Student: The target is a plasmid stabilization protein from Burkholderiaceae: MDLKFLHEALDRLETDAGFDHDLPQAVVRAYRKRLAVFRSATSRHDLLASRSLGMTCQAGGGRCRASLIDNFALVFEIVDDDSLVTVVSINSVESEMSI

The starting antibody Fv, with its heavy chain (HC) and light chain (LC) each numbered sequentially, is: VH: EVQLQESGPSLVKPSQTLSLTCSVTGDSIEGLFISWIRKFPGNKLEYMGYIIVSDNADYHPSLKSRISITRDTSKNQYYLQLNSVTTEDTATYYCASTSGQVWGAGTTVTVSS VL: DIVLTQSPATLSVTPGDSVSLSCRASQSIYKFLHWYQQKSHESPRLLIKYASTLESGIPSRFSGSGSGTDFTLSINSVETEDFGMYFCQQLINELVTFGGGTKLEIK

The two are predicted to dock like this:
Amino acid sequence: MDLKFLHEALDRLETDAGFDHDLPQAVVRAYRKRLAVFRSATSRHDLLASRSLGMTCQAGGGRCRASLIDNFALVFEIVDDDSLVTVVSINSVESEMSI
Amino acid sequence: EVQLQESGPSLVKPSQTLSLTCSVTGDSIEGLFISWIRKFPGNKLEYMGYIIVSDNADYHPSLKSRISITRDTSKNQYYLQLNSVTTEDTATYYCASTSGQVWGAGTTVTVSS
Amino acid sequence: DIVLTQSPATLSVTPGDSVSLSCRASQSIYKFLHWYQQKSHESPRLLIKYASTLESGIPSRFSGSGSGTDFTLSINSVETEDFGMYFCQQLINELVTFGGGTKLEIK
């Protein structure tokens, strides 16, 4: 699937190996691994079937979440008939939403 | 480059619906994410919400029950609806890119009986 | 919710003074903080992105620093066009918030 990013830092965390915005390196590595799974997937069903993602989505195919490590979560949406993932944020523990 | 322009009424009565339009022009409009922000008398900014491609929007919790942000991609327009307005909704309303790099000129809305 | 607290609320200075404006977050936002300027009758203008990166076209007398919970916007040698409101914005989470603002005014 293709990716778009809500803002510049989310894109740069993937494309610039030296860039971390002071995030823990383990979190940045986990983030990049999740994005690689998104890029290789062909549908929402492929992502939901992935037990390593552990993703959950709101009813109606809206906002989705996948846990990272260190109490971070990746927030995203699957759009354009499963052709595109829009990356929204990397939420920390105090901002992580319950499913 | 991208340009944003707000339009709508300057005066709305209490209990009515405020409806605003953000018109987007220029190149590279595709992939643009739009947010709505308002500035109250007294110079306080409030981030009202933003919209992602497929009509999914996030709203400020205090507005969630009465706000709607939508778009028409064929017209390159984004819409704000705020239901059941009160005098506390008097503000200057802006549309902006979620990057914060591009802002409309703003439109001042007075809610008065 | 992440609360951003800006101080001071008002800062009165003479042109040529150097000033520092504070923004404090209620939890760590790492470097996910923007600074905006808003002059009277103008739209907000992005000055500093991600705590310390100067936006293109912004004068080098503006600089940003900080990470985590404590952030500073610095203006070396304030010019007359710098008077107005200054806001910080956090964007670590899907729910974006602004600080309460600092008014920079002429003495």

All structures and binding changes here are computed, not measured in a lab.

What happens in the first round, with HC Gly31 to Pro?

Tutor: It is predicted to bind worse. Both residues only graze target Lys4, so the contacts don't explain the decline. Proline may restrict CDR-H1 where glycine leaves it flexible. The parent stays.

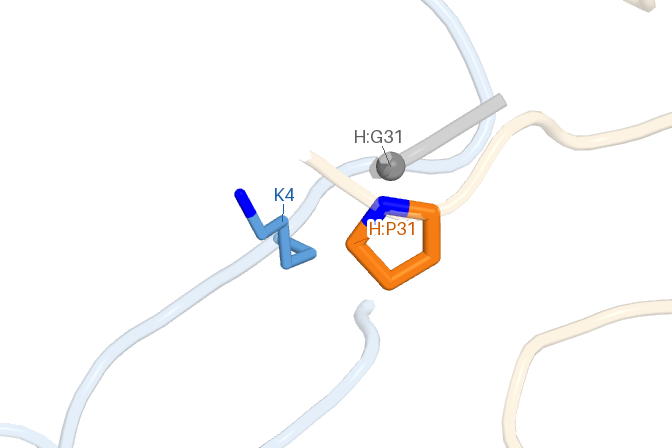
HC Gly31 to Pro beside target Lys4, with the old side chain gray, the new one orange and target residues blue. In every panel, a dashed line is a polar contact in that particular model; the text follows the consensus of the predictions, so the two can differ.

Student: What about HC Thr98 to Ile with LC Phe32 to Asn?

Tutor: The pair is computed to be very unfavorable, with no reliable binding pose. In the parent, HC Thr98 touches target Leu6 and hydrogen-bonds to its backbone, while LC Phe32 lies against target His7, Ala9, His21 and Leu23. Losing either the hydroxyl or the ring could be responsible.

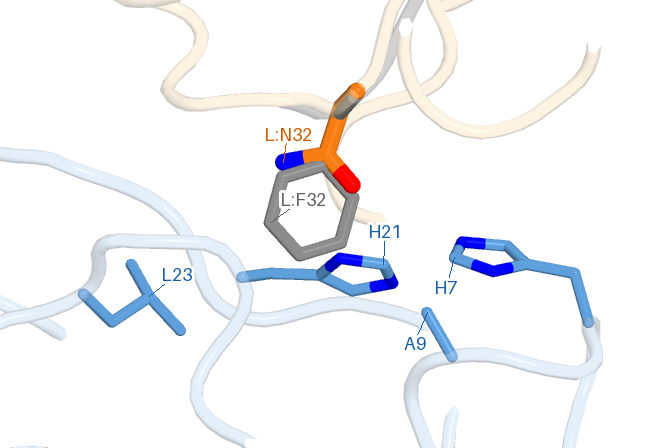
LC Phe32 to Asn, laid onto the parent's pose, with target His7, Ala9, His21 and Leu23.

Student: And LC Lys31 to Ala?

Tutor: That is expected to be a much weaker binder, again without a trustworthy pose. This CDR-L1 lysine rests against target His21 and Asp22. Alanine probably cannot reach them, and offers no positive charge near the aspartate.

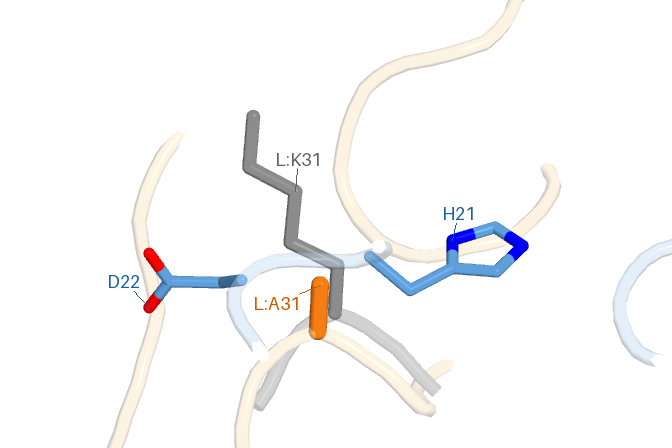
LC Lys31 to Ala, with target His21 and Asp22.

Student: How does LC Tyr30 to Trp fare?

Tutor: The modelled interaction gets far weaker, and the binder's placement becomes uncertain. The tyrosine fits against target Leu23 and Phe72. Tryptophan is aromatic too, but its larger ring may not fit there.

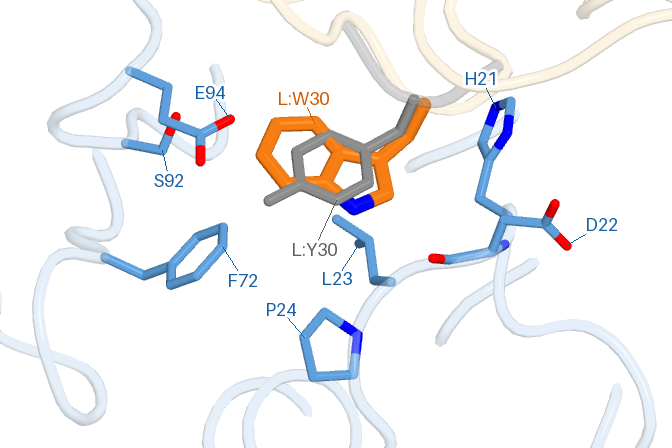
LC Tyr30 to Trp, with target residues including Leu23, Pro24 and Phe72.

Student: Next is HC Ile52 to Leu with LC Leu95 to Tyr.

Tutor: This is predicted to bind better and becomes the parent. HC Leu52 keeps isoleucine's contact with target Glu77 but gives up Thr86. Nearby, HC Glu30, Val53 and Ser54 gain contacts with target Lys4, Leu84 and Glu77, respectively, suggesting that the loops settle differently. LC position 95 has no consistent target contact either way, but neither replacement can take sole credit.

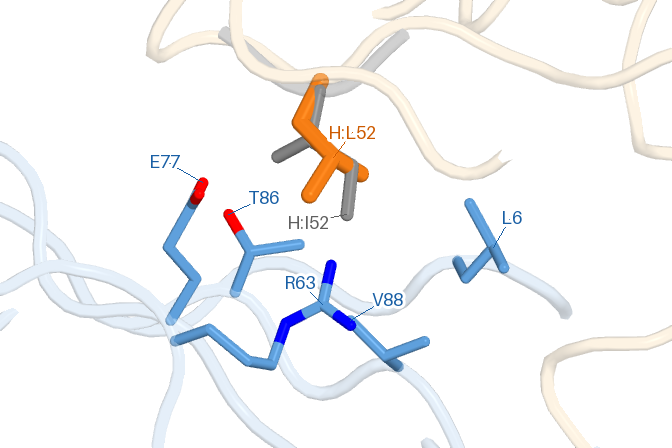
HC Ile52 to Leu, with target residues including Glu77, Thr86 and Val88.

Student: What does HC Asp58 to Val do?

Tutor: It gives a much better predicted binder, which is carried forward. A salt bridge to target Arg63 gives way to packing against that arginine. HC Phe33 gains target Phe5, and LC Glu94 gains a backbone hydrogen bond to target Ser89, though HC Thr98 loses its bond to target Leu6. Since LC Glu94 already pairs with Arg63, a second acid may be less useful than a nonpolar neighbor.

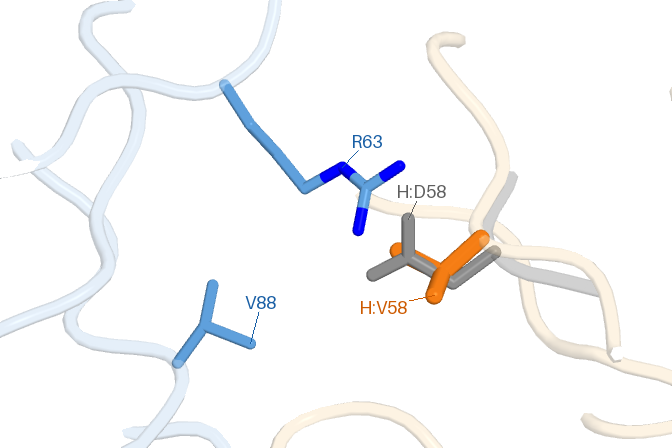
HC Asp58 to Val, with target Arg63 and Val88.

Student: And HC Val53 to Leu with HC Asn56 to Ser?

Tutor: Predicted binding is about the same, so the parent stays. In CDR-H2, valine touches target Lys4, Val79 and Leu84, whereas leucine keeps only Lys4. Position 56 merely brushes the target with either side chain.

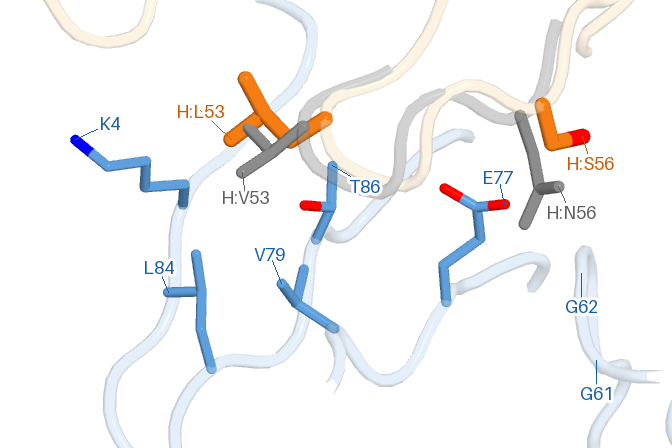
HC Val53 to Leu and HC Asn56 to Ser, with target residues including Lys4, Glu77, Val79 and Leu84.

Student: What if HC Val53 to Leu comes with HC Ser99 to Glu?

Tutor: The modelled interaction hardly changes. Leucine again keeps only target Lys4. Unlike serine, HC Glu99 reaches target His7 and hydrogen-bonds to the backbone of target Glu8, but repulsion from that residue's acid may cancel the benefit.

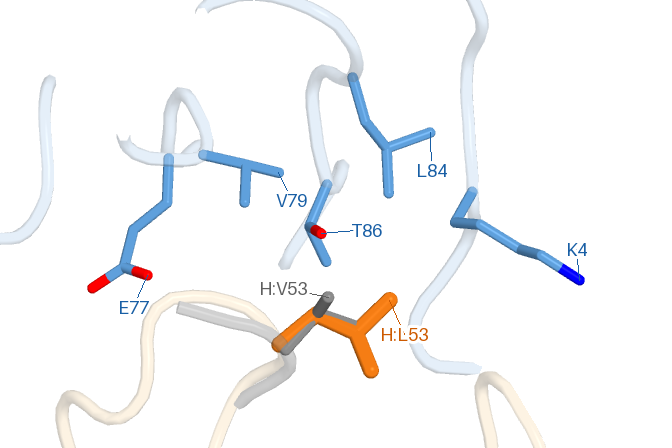
HC Val53 to Leu, with target Lys4, Glu77, Val79, Leu84 and Thr86.

Student: And HC Val53 to Leu alone?

Tutor: It is computed to be neutral. Contacts with target Val79 and Leu84 disappear again, which suggests they contribute little.

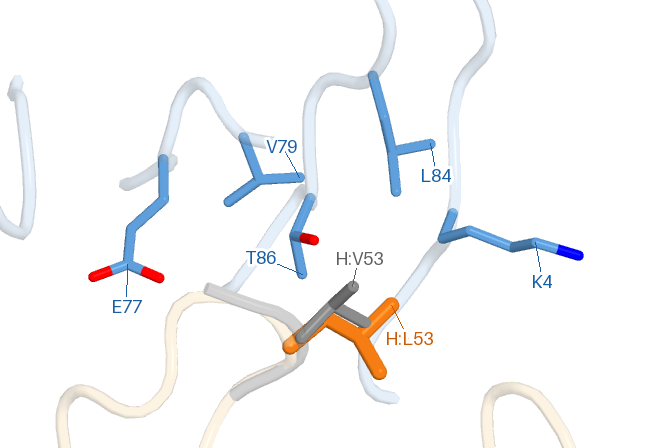
HC Val53 to Leu, with target residues including Lys4, Val79 and Leu84.

Student: How about HC Ala57 to Thr with LC Ile92 to Lys?

Tutor: Expected binding stays level, and neither is kept. HC Thr57 just grazes target Arg63, where alanine has no steady contact. LC Lys92 turns isoleucine's faint contacts into hydrogen bonds with target Ser92 and the backbone of target Ile90. LC Ile2 and Gln27 lose their hold on target Ser95, possibly offsetting this.

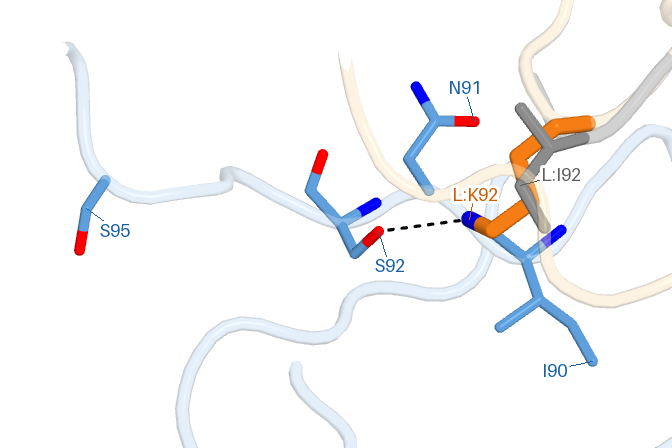
LC Ile92 to Lys, with target Ile90, Asn91, Ser92 and Ser95.

Student: What follows from LC Glu94 to Asp?

Tutor: It is predicted to bind far worse. This CDR-L3 glutamate forms salt bridges with target Arg63 and Arg65 and touches Val75. Aspartate keeps Arg63 and the hydrogen bonds to Ser89 and Asn91, but loses Arg65 and Val75. The charge is identical, so being one carbon shorter is the likely problem.

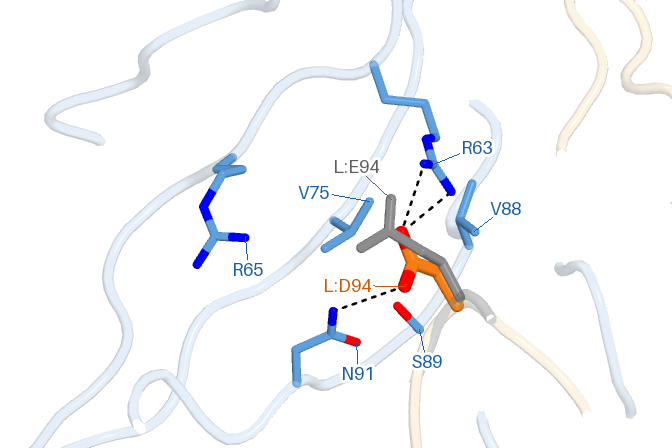
LC Glu94 to Asp, with target residues including Arg63, Arg65 and Val75.

Student: And HC Asn56 to Ser by itself?

Tutor: There is no real change in predicted binding. Serine hydrogen-bonds to target Glu77, which asparagine only skims in the parent. HC Ser54 already bonds to that acid, so another donor may add little.

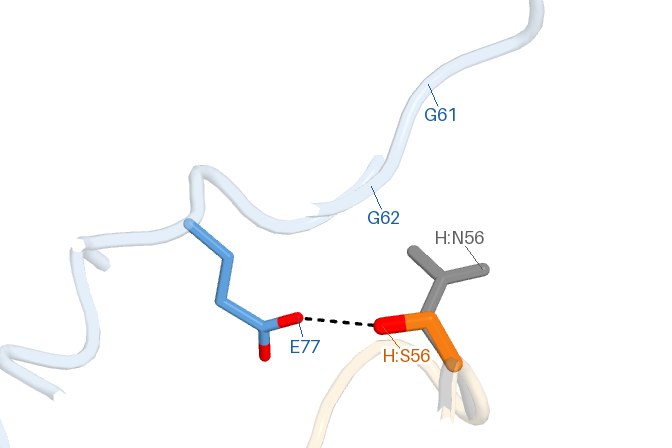
HC Asn56 to Ser, with target Gly61, Gly62 and Glu77.

Student: What about LC Phe32 to Arg?

Tutor: The result is a far poorer predicted binder. The ring contacts target His7, His21 and Leu23, while arginine retains only His21. LC Tyr50 also loses its hydrogen bond to target His7, and LC Leu91 its packing there. The flat, nonpolar ring seems to organize this patch in a way a flexible, charged chain cannot.

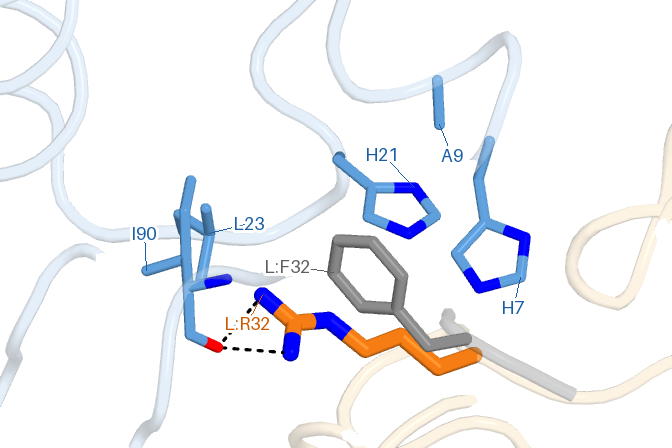
LC Phe32 to Arg, with target residues including His7, His21 and Leu23.

Student: Now take HC Thr98 to Ile with LC Ile92 to Lys.

Tutor: The modelled interaction gets stronger, making this the new parent. LC Lys92 again bonds to target Ile90 and Ser92. HC Ile98 lies against target Leu6, as threonine does, and since threonine's hydrogen bond is already gone, a nonpolar side chain plausibly suits that leucine better. Neither replacement is tested alone, so the credit stays shared. The result also points toward LC Phe32 to Asn as the trouble in the second round.

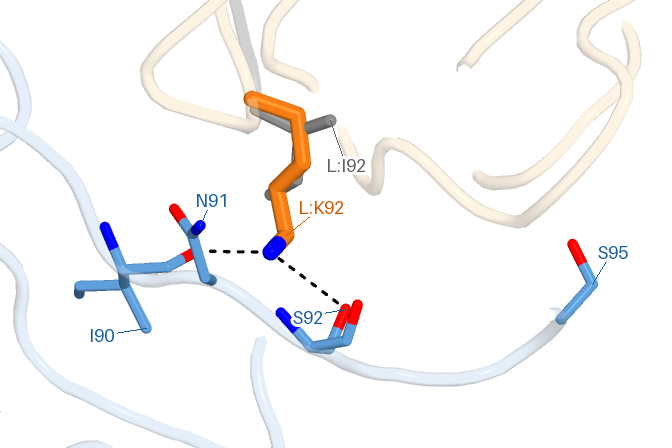
LC Ile92 to Lys, with target Ile90, Asn91, Ser92 and Ser95.

Student: And LC Lys31 to Asn with LC Tyr50 to Arg?

Tutor: Together they are computed to be unfavorable. LC Asn31 still touches target His21 and Asp22 but loses a backbone hydrogen bond to His21. LC Tyr50 hydrogen-bonds to target His7 and the backbone of Glu8 and Ala9. Arginine trades that network for a salt bridge with Glu8 and packing on Phe19, while approaching the like charge of target Arg12. That trade may be costly, though either replacement could contribute.

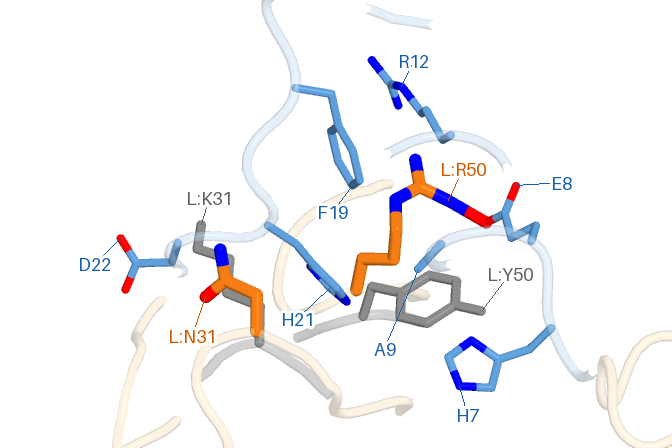
LC Tyr50 to Arg and LC Lys31 to Asn, with target residues including His7, Glu8, Arg12, His21 and Asp22.

Student: What does HC Ser54 to Thr do?

Tutor: It is expected to bind about as well as the parent, which stays. Threonine loses a backbone hydrogen bond to target Glu77 but keeps the side-chain one and the contact with Val79. Either small hydroxyl side chain seems adequate.

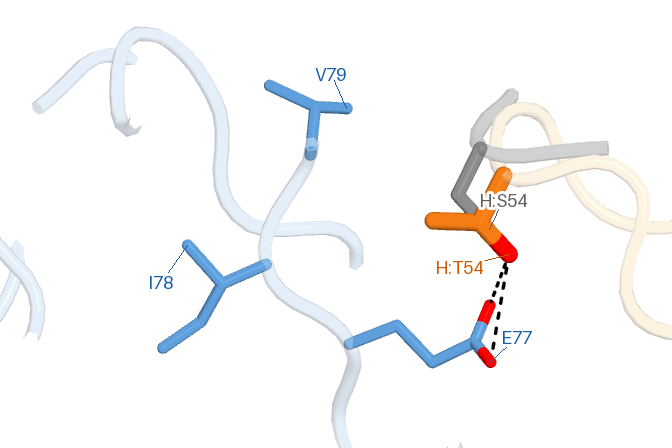
HC Ser54 to Thr, with target Glu77, Ile78 and Val79.

Student: Which design is best overall?

Tutor: The one from round fourteen, predicted to bind far better than the start. It carries HC Leu52, Val58 and Ile98, and LC Lys92 and Tyr95: VH: EVQLQESGPSLVKPSQTLSLTCSVTGDSIEGLFISWIRKFPGNKLEYMGYILVSDNAVYHPSLKSRISITRDTSKNQYYLQLNSVTTEDTATYYCASISGQVWGAGTTVTVSS VL: DIVLTQSPATLSVTPGDSVSLSCRASQSIYKFLHWYQQKSHESPRLLIKYASTLESGIPSRFSGSGSGTDFTLSINSVETEDFGMYFCQQLKNEYVTFGGGTKLEIK

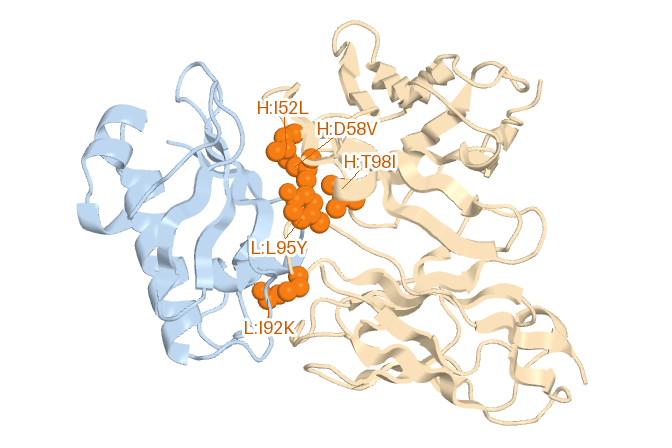
The final complex, with the target pale blue, the binder pale orange and the changed side chains as orange spheres.

Student: So what does this target want from a binder?

Tutor: The predictions favor aromatic rings at LC Tyr30, against target Leu23 and Phe72, and at LC Phe32 and probably LC Tyr50, around target His7 and His21. They favor lysine at LC 31 beside target Asp22, and glutamate at LC 94, long enough to reach both target Arg63 and Arg65.

On the HC side, they prefer nonpolar Val58 to an acid against target Arg63. HC Leu52 by target Glu77, HC Ile98 on target Leu6 and LC Lys92 bonding to target Ile90 are supported only in combinations. HC 53, 54 and 56 tolerate the conservative replacements tried.

The predictions argue against enlarging LC Tyr30, shortening LC Lys31 or Glu94, making LC Phe32 polar, or placing proline at HC 31. An extra hydrogen bond or salt bridge does not by itself make a better predicted binder.